Side-chain replacements in a nanobody modelled against a PemK/MazF family toxin

Target, a type II toxin-antitoxin system PemK/MazF family toxin from Pediococcus pentosaceus: MAEIKRGDIYYVRLKKTGNHIQEGVRPCLVIQNDKGNEHSPNTIVAPITTAIKNKLATHVRIPYGRAIRGTILCEAVVTISKNSILKNRKSDHLSEETMSKVDEALKISVGL

Starting nanobody: QVQLVESGGGVVQPGRSLRLSCAASGSTSGIDIMGWYRQAPGKQRELVASIEVKDGDTNYADSVKGRFTISRDNSKNTMYLQMNSLKPEDTAVYYCYALVSRDDDDDDDYLVEYWGQGTQVTVSS

Predicted structure:
């Protein structure tokens, strides 16, 4: 399997956590540092949605013209097994400019 | 909802061929990807091959490249896996797989996986 890197977007099998009603496959942004990505069977992701009702300071919109459309939800980060990443669907990788905005949204999410 | 029905499994000698078929029925207009997974005893289910419905792009596991070919008949909603030069390590239950957009929810953000019941392929001398 190709090495997973911070800034990659993959489709991920998200399992029910807590009282979620449905399991689903969603695009997710990898936010775990690359040392962790290299050495752990798990990674940390932020889900991506096209269904934004109320914008938050923790939301980062994916720039126009990418293969994946939507808004990154930096308040909804989750740890997943790398085995939950779909290998059969095209991925994307965000620019350093967009990842800088993600970094700021993550700081807000965790109170930094 | 999508229903997937596999056929074509069986017992064959090494070096021979099999062709698996998967017929999709139900709400098939939302199918994004179709594919085949396999699971050998004591192992995790692994992707074998997939095809994107929109673009026709294919993906193969390294272990089957050059031997297996995935194809699709749009007019019949049927997908095929041609398995040539079969080896004992190809022995597994093969599952048809579909990744489908949900049409009846205002939230279009997620996809649903559907699986067939599986068909046994055994390669043994």

The site combines target strand residues, including Y11, R13, V25 and R26, with loops around target T50 and R89. Initially, binder CDR3 covers target Y11, R13, V25 and R26, CDR1 meets target R89, and framework Y37 hydrogen-bonds to target R13. Numbering is sequential along each chain, not by an antibody scheme, and residues belong to the binder unless marked as the target's.

All structures and binding outcomes are computational estimates, and none has been measured. Each variant is built on and compared with the template, the best design up to that point.

1. Judged against the template, L111F in CDR3 confers essentially no change in predicted binding. L111 packs against target Y11 and shares a backbone hydrogen bond with target V25. Phenylalanine keeps both and adds packing on target V25 and R89, while L99 also reaches target R89. The ring appears tolerated without benefit, and leucine stays.

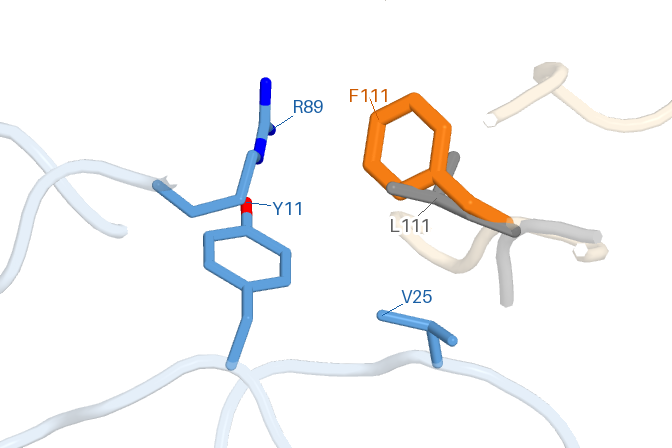
L111F beside target Y11, V25 and R89, with the old side chain gray, the new one orange and target residues blue. These views use one predicted model apiece and draw its polar contacts as dashes; the text follows the consensus of the predictions, so the two can differ.

2. L99I/L111Y in CDR3 seems to hurt predicted binding severely. The template leucines rest on target V25 and Y11, respectively, whereas the variant has no reliable placement. Branching near the backbone at 99 or the polar hydroxyl at 111 may suit this hydrophobic patch poorly, but their effects cannot be separated.

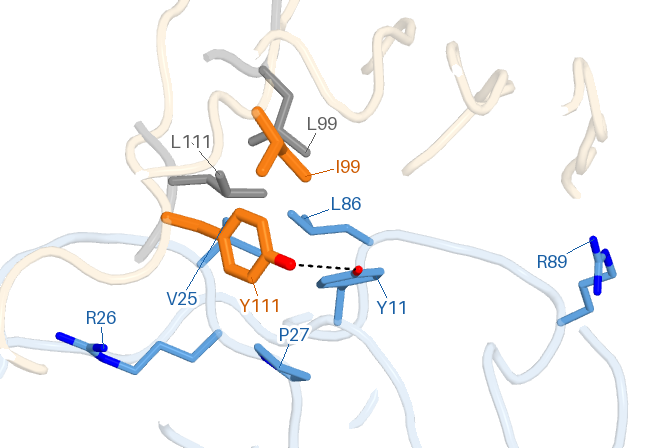
L99I/L111Y near target Y11, V25 and R89.

3. The predicted effect of Y97F, at the base of CDR3, is strongly unfavorable. Y97 only grazes target R13 and L86, yet removing its hydroxyl leaves the complex without a dependable model. Such slight contacts do not explain the loss.

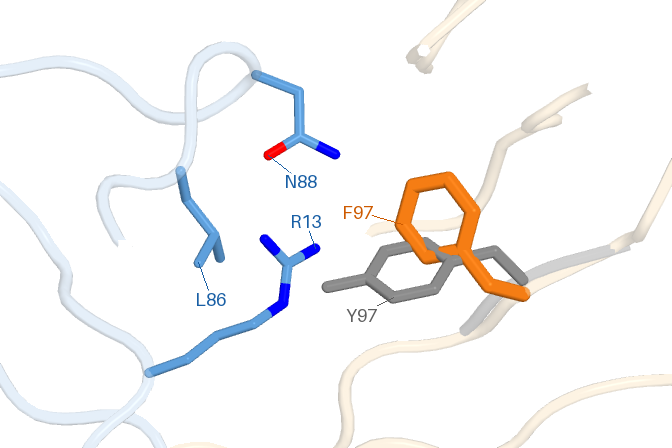
Y97F, overlaid on the template pose, near target R13, L86 and N88.

4. Relative to the template, L99V/D109Y in CDR3 confers greatly diminished predicted binding. L99 packs on target V25, while D109 lies at the margin of target V25, R26, P27 and T50. The variant cannot be placed with confidence. Valine may be too short or tyrosine too bulky, and neither is isolated here.

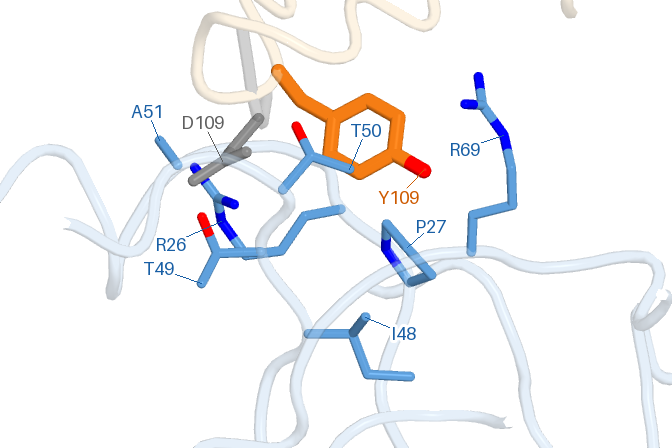
D109Y near target R26, P27, I48 and T50.

5. L99Q appears to weaken modelled binding sharply, and no trustworthy pose emerges. A polar amide replaces the hydrocarbon that covers target V25. Together with the isoleucine and valine variants, this suggests that the position needs both leucine's shape and its nonpolar character.

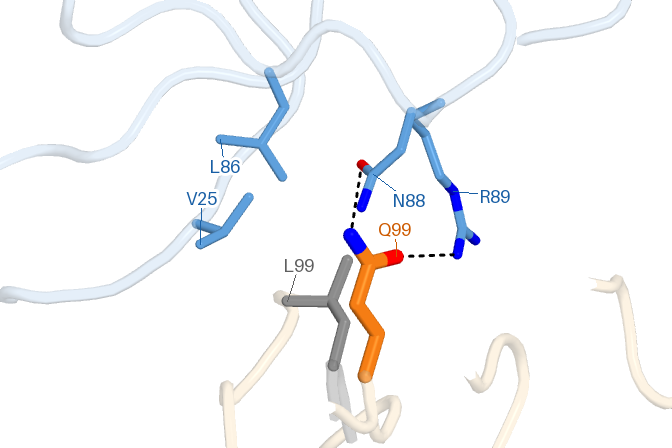
L99Q near target V25, L86, N88 and R89.

6. For D109Q/E113W in CDR3, the computed effect on binding is unfavorable, and the binder's position becomes uncertain. D109 has only marginal contacts, but E113 packs on target R13 and V25 and forms a salt bridge with that arginine. Tryptophan cannot supply the charge, a plausible cause, although glutamine may contribute.

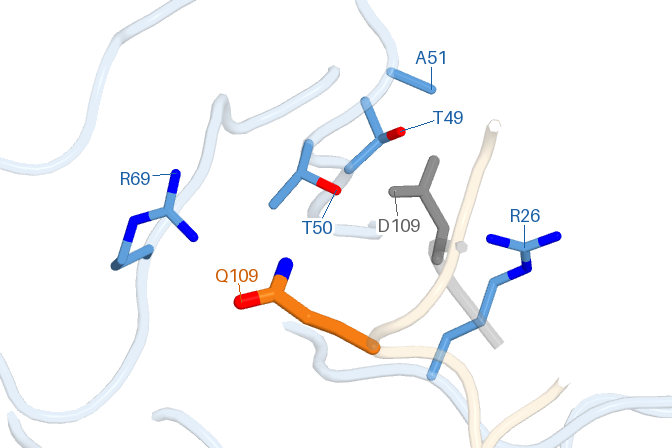
D109Q, overlaid on the template pose, near target R26, T50 and R69.

7. Compared with the template, I33L in CDR1 confers improved predicted binding. I33 packs against target R89, whereas leucine only brushes target L86 and K87. Elsewhere, the backbone of D109 gains a hydrogen bond to target T50. The benefit may therefore come from how the whole binder settles. This variant becomes the template.

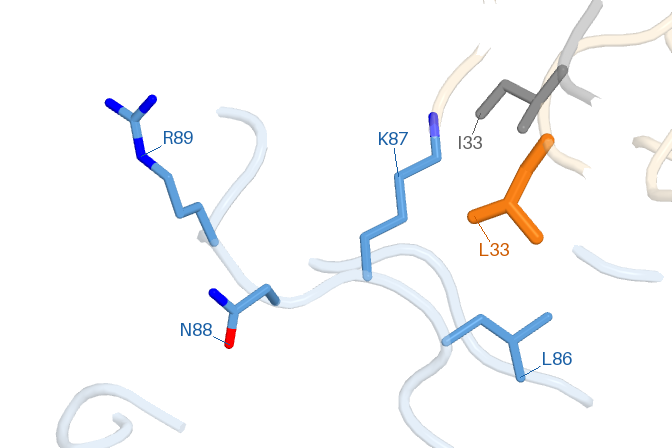
I33L beside target L86, K87, N88 and R89.

8. D109L/Y110D in CDR3 seems highly damaging to predicted binding. In the current template, D109 contacts target T50 and forms a salt bridge with target R69. Y110 hydrogen-bonds to target E23 and packs along target E23, G24 and R26. The pair removes both that charge and the ring, and yields no credible pose.

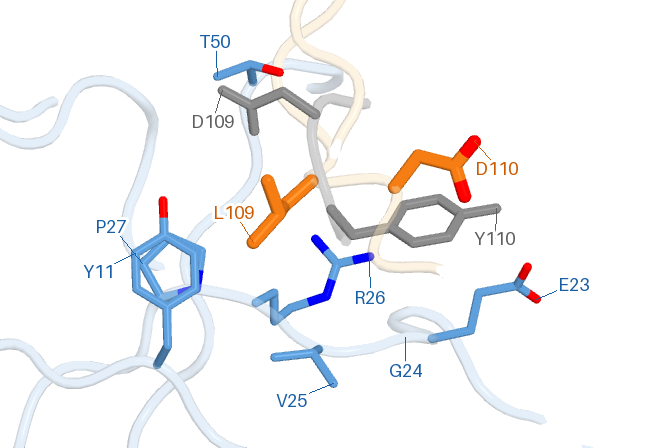
D109L/Y110D, overlaid on the template pose, near target E23, R26, P27 and T50.

9. The predicted effect of Y110P is strongly unfavorable, with no well-defined complex. Proline can reproduce neither tyrosine's hydrogen bond to target E23 nor its broad cover of target G24 and R26. It also restricts the backbone next to L111, which may add to the cost.

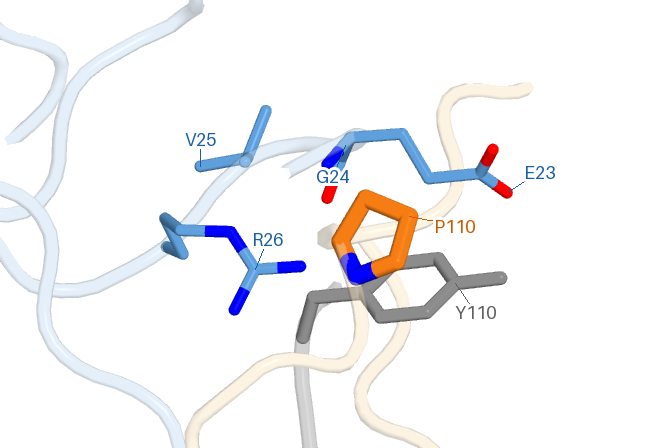
Y110P, overlaid on the template pose, near target E23, G24, V25 and R26.

10. Against the template, Y110D alone confers much weaker predicted binding, again without a reliable pose. Aspartate could pair with target R26, but it gives up the aromatic packing and brings negative charge near target E23. On this template it is sufficient for a loss like that of variant 8, leaving the role of D109L unresolved.

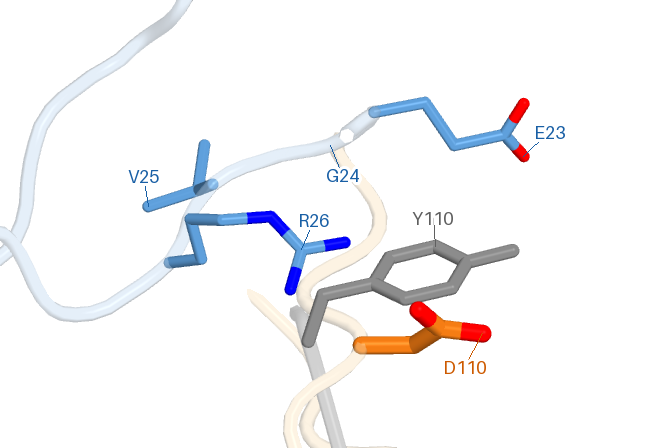
Y110D, overlaid on the template pose, near target E23, G24, V25 and R26.

11. D107F in CDR3 appears to hurt modelled binding. D107 lightly touches target T50 and A51, while phenylalanine finds no consistent partner. The binder shifts, D32 exchanges its salt bridge with target K87 for one with target R89, and L33 and L47 meet target N88. The ring seems to add hydrophobic surface without burying it against the target.

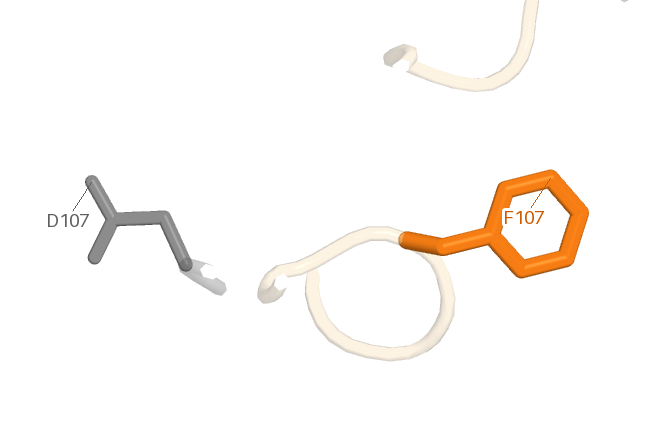
D107F, with the old binder overlaid on the new pose and no target residue close enough to draw.

12. The computed effect of D108Q in CDR3 is unfavorable. D108 forms a salt bridge with target R26, hydrogen-bonds to target T49 and the target T50 backbone, and packs on target T49 and A51. Neutral glutamine merely skims target T50 and R69. In the shifted pose D109 takes up some of these contacts, apparently too few to compensate.

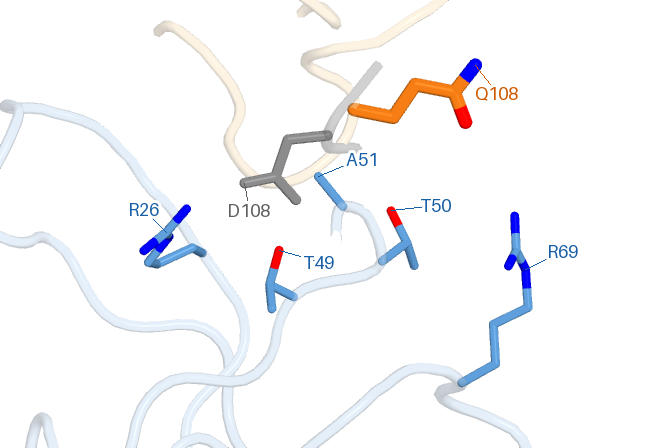
D108Q near target R26, T49, T50, A51 and R69.

13. Judged against the template, L33Q/Y110F confers diminished predicted binding. Q33 gains a hydrogen bond to target N88, while F110 keeps the packing on target G24 and R26 but loses target E23. The binder moves, separating D108 from its salt bridge with target R26 and L99 from target L86. Either replacement could be responsible.

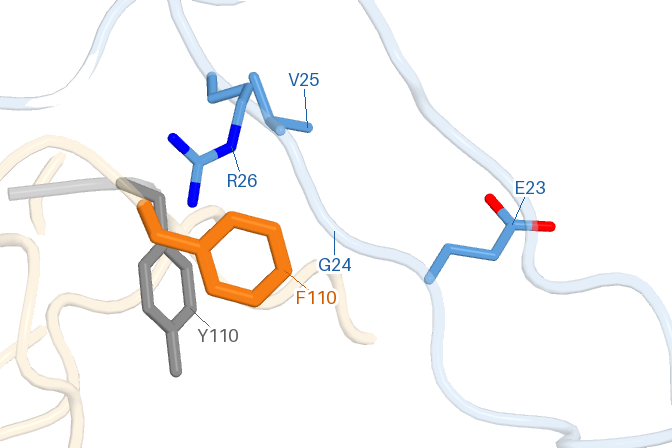
Y110F beside target E23, G24, V25 and R26.

14. Y97D seems to reduce predicted binding. Aspartate stays at the fringe of target R13 without forming a salt bridge, and the light touch on target L86 disappears. As the pose changes, L99 leaves target L86 and L111 leaves target Y11. Tyrosine may help position these neighbors, with its hydroxyl mattering too, given variant 3.

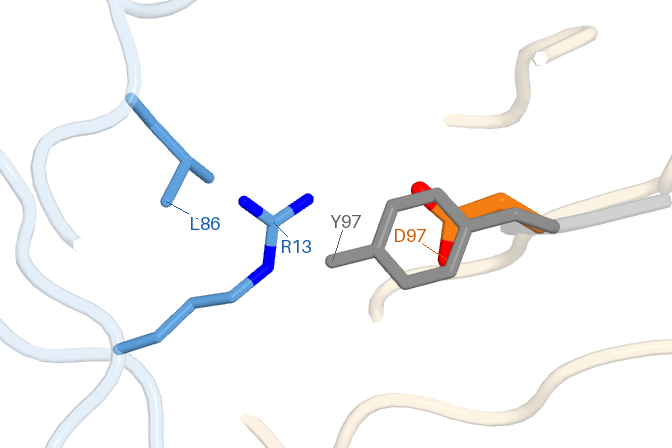
Y97D near target R13 and L86.

15. The predicted effect of D108P/Y110D is favorable. P108 gives up the polar network around target R26, T49 and T50, and D110 only skirts target G24, V25 and R26. The binder repositions, so that L33 packs on target N88 and R89 and D32 switches from target K87 to R89, while Y37 loses its hydrogen bond to target R13. Since Y110D alone is strongly unfavorable, proline may reshape the loop to accommodate it, although D108P is not tested alone. Both replacements enter the template.

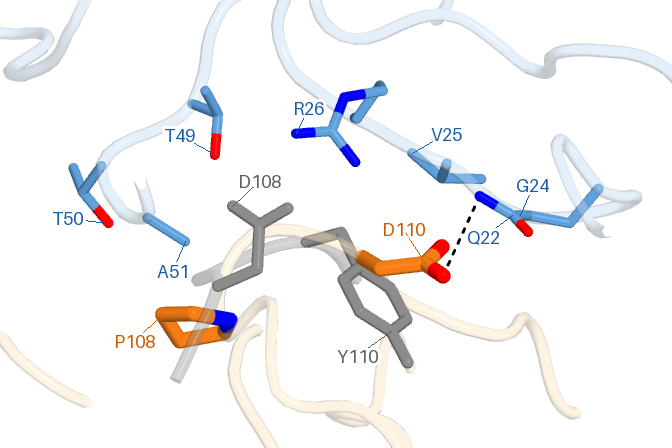
D108P/Y110D near target G24, V25, R26, T49, T50 and A51.

16. On the updated template, Y97F confers greatly diminished predicted binding and an unresolved pose. Y97 here makes only glancing contact with target L86 and N88. The hydroxyl thus appears important in both templates, for reasons the contacts do not reveal.

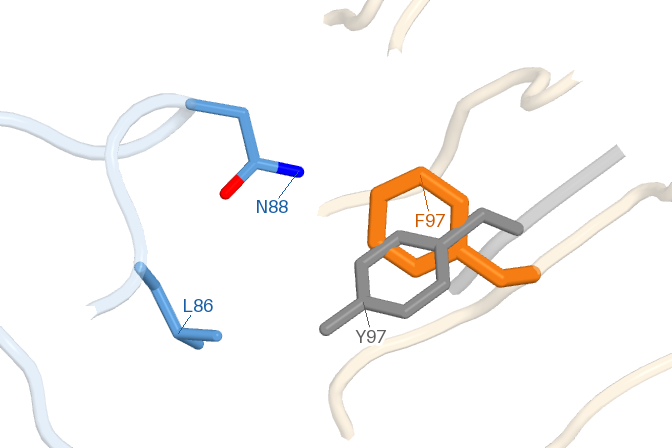
Y97F, overlaid on the template pose, near target L86 and N88.

17. D109L seems to help predicted binding. Aspartate packs on and hydrogen-bonds to target T50, whereas leucine packs across target P27, I48, T49 and T50. D107 now hydrogen-bonds to target T50 and packs on target T49. Leucine probably fills a partly hydrophobic patch while its neighbor takes over the polar role. The replacement is retained.

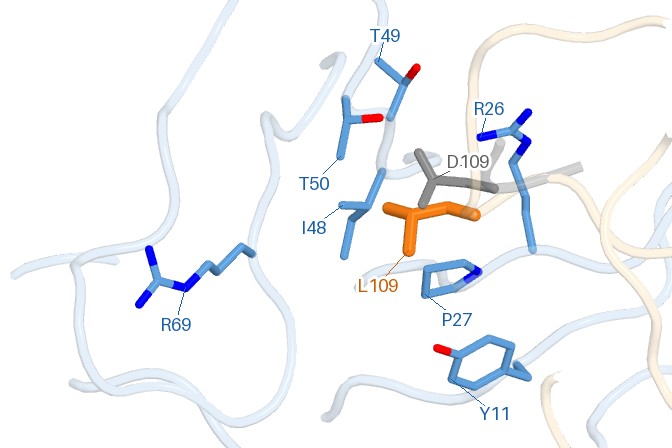
D109L beside target P27, I48, T49 and T50.

The best design overall carries I33L/D108P/D109L/Y110D. Its interface is modelled with confidence, and its predicted binding is far better than that of the starting nanobody.

Final nanobody: QVQLVESGGGVVQPGRSLRLSCAASGSTSGIDLMGWYRQAPGKQRELVASIEVKDGDTNYADSVKGRFTISRDNSKNTMYLQMNSLKPEDTAVYYCYALVSRDDDDDPLDLVEYWGQGTQVTVSS

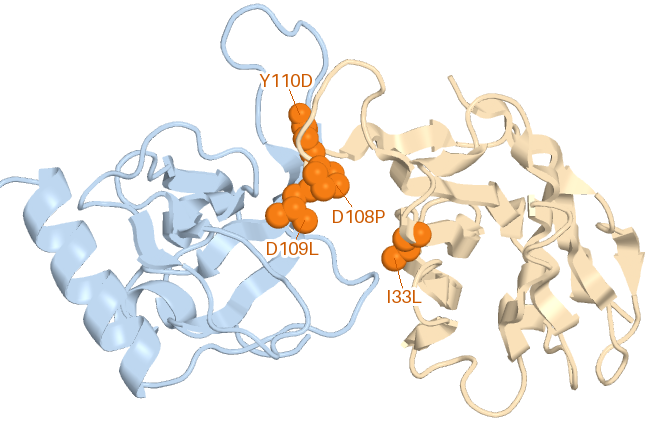
The final complex, with the target pale blue, the binder pale orange and side chains that differ from the start as orange spheres.

The predictions favor a hydrophobic CDR3 core bordered by acidic side chains. L99 and L111 cover target V25, and L111 also packs on target Y11 and pairs its backbone with target V25. L109 occupies the patch at target P27 and I48. Around them, E113 forms a salt bridge with target R13, D107 and D110 pair with target R26, and D107 hydrogen-bonds to target T49 and T50. At the other side of the site, D32 and E52 engage target R89, L33 packs on target N88 and R89, and Y37, L47 and S50 gather around target N88.

The models argue for keeping tyrosine at 97, leucine at 99 and an acid at 113, and against phenylalanine at 107 or glutamine at 108. Extra bulk at 111 brings no predicted gain. The loop residues are best chosen together, since aspartate at 110 is favored only alongside proline at 108, and leucine at 109 only once both are in place.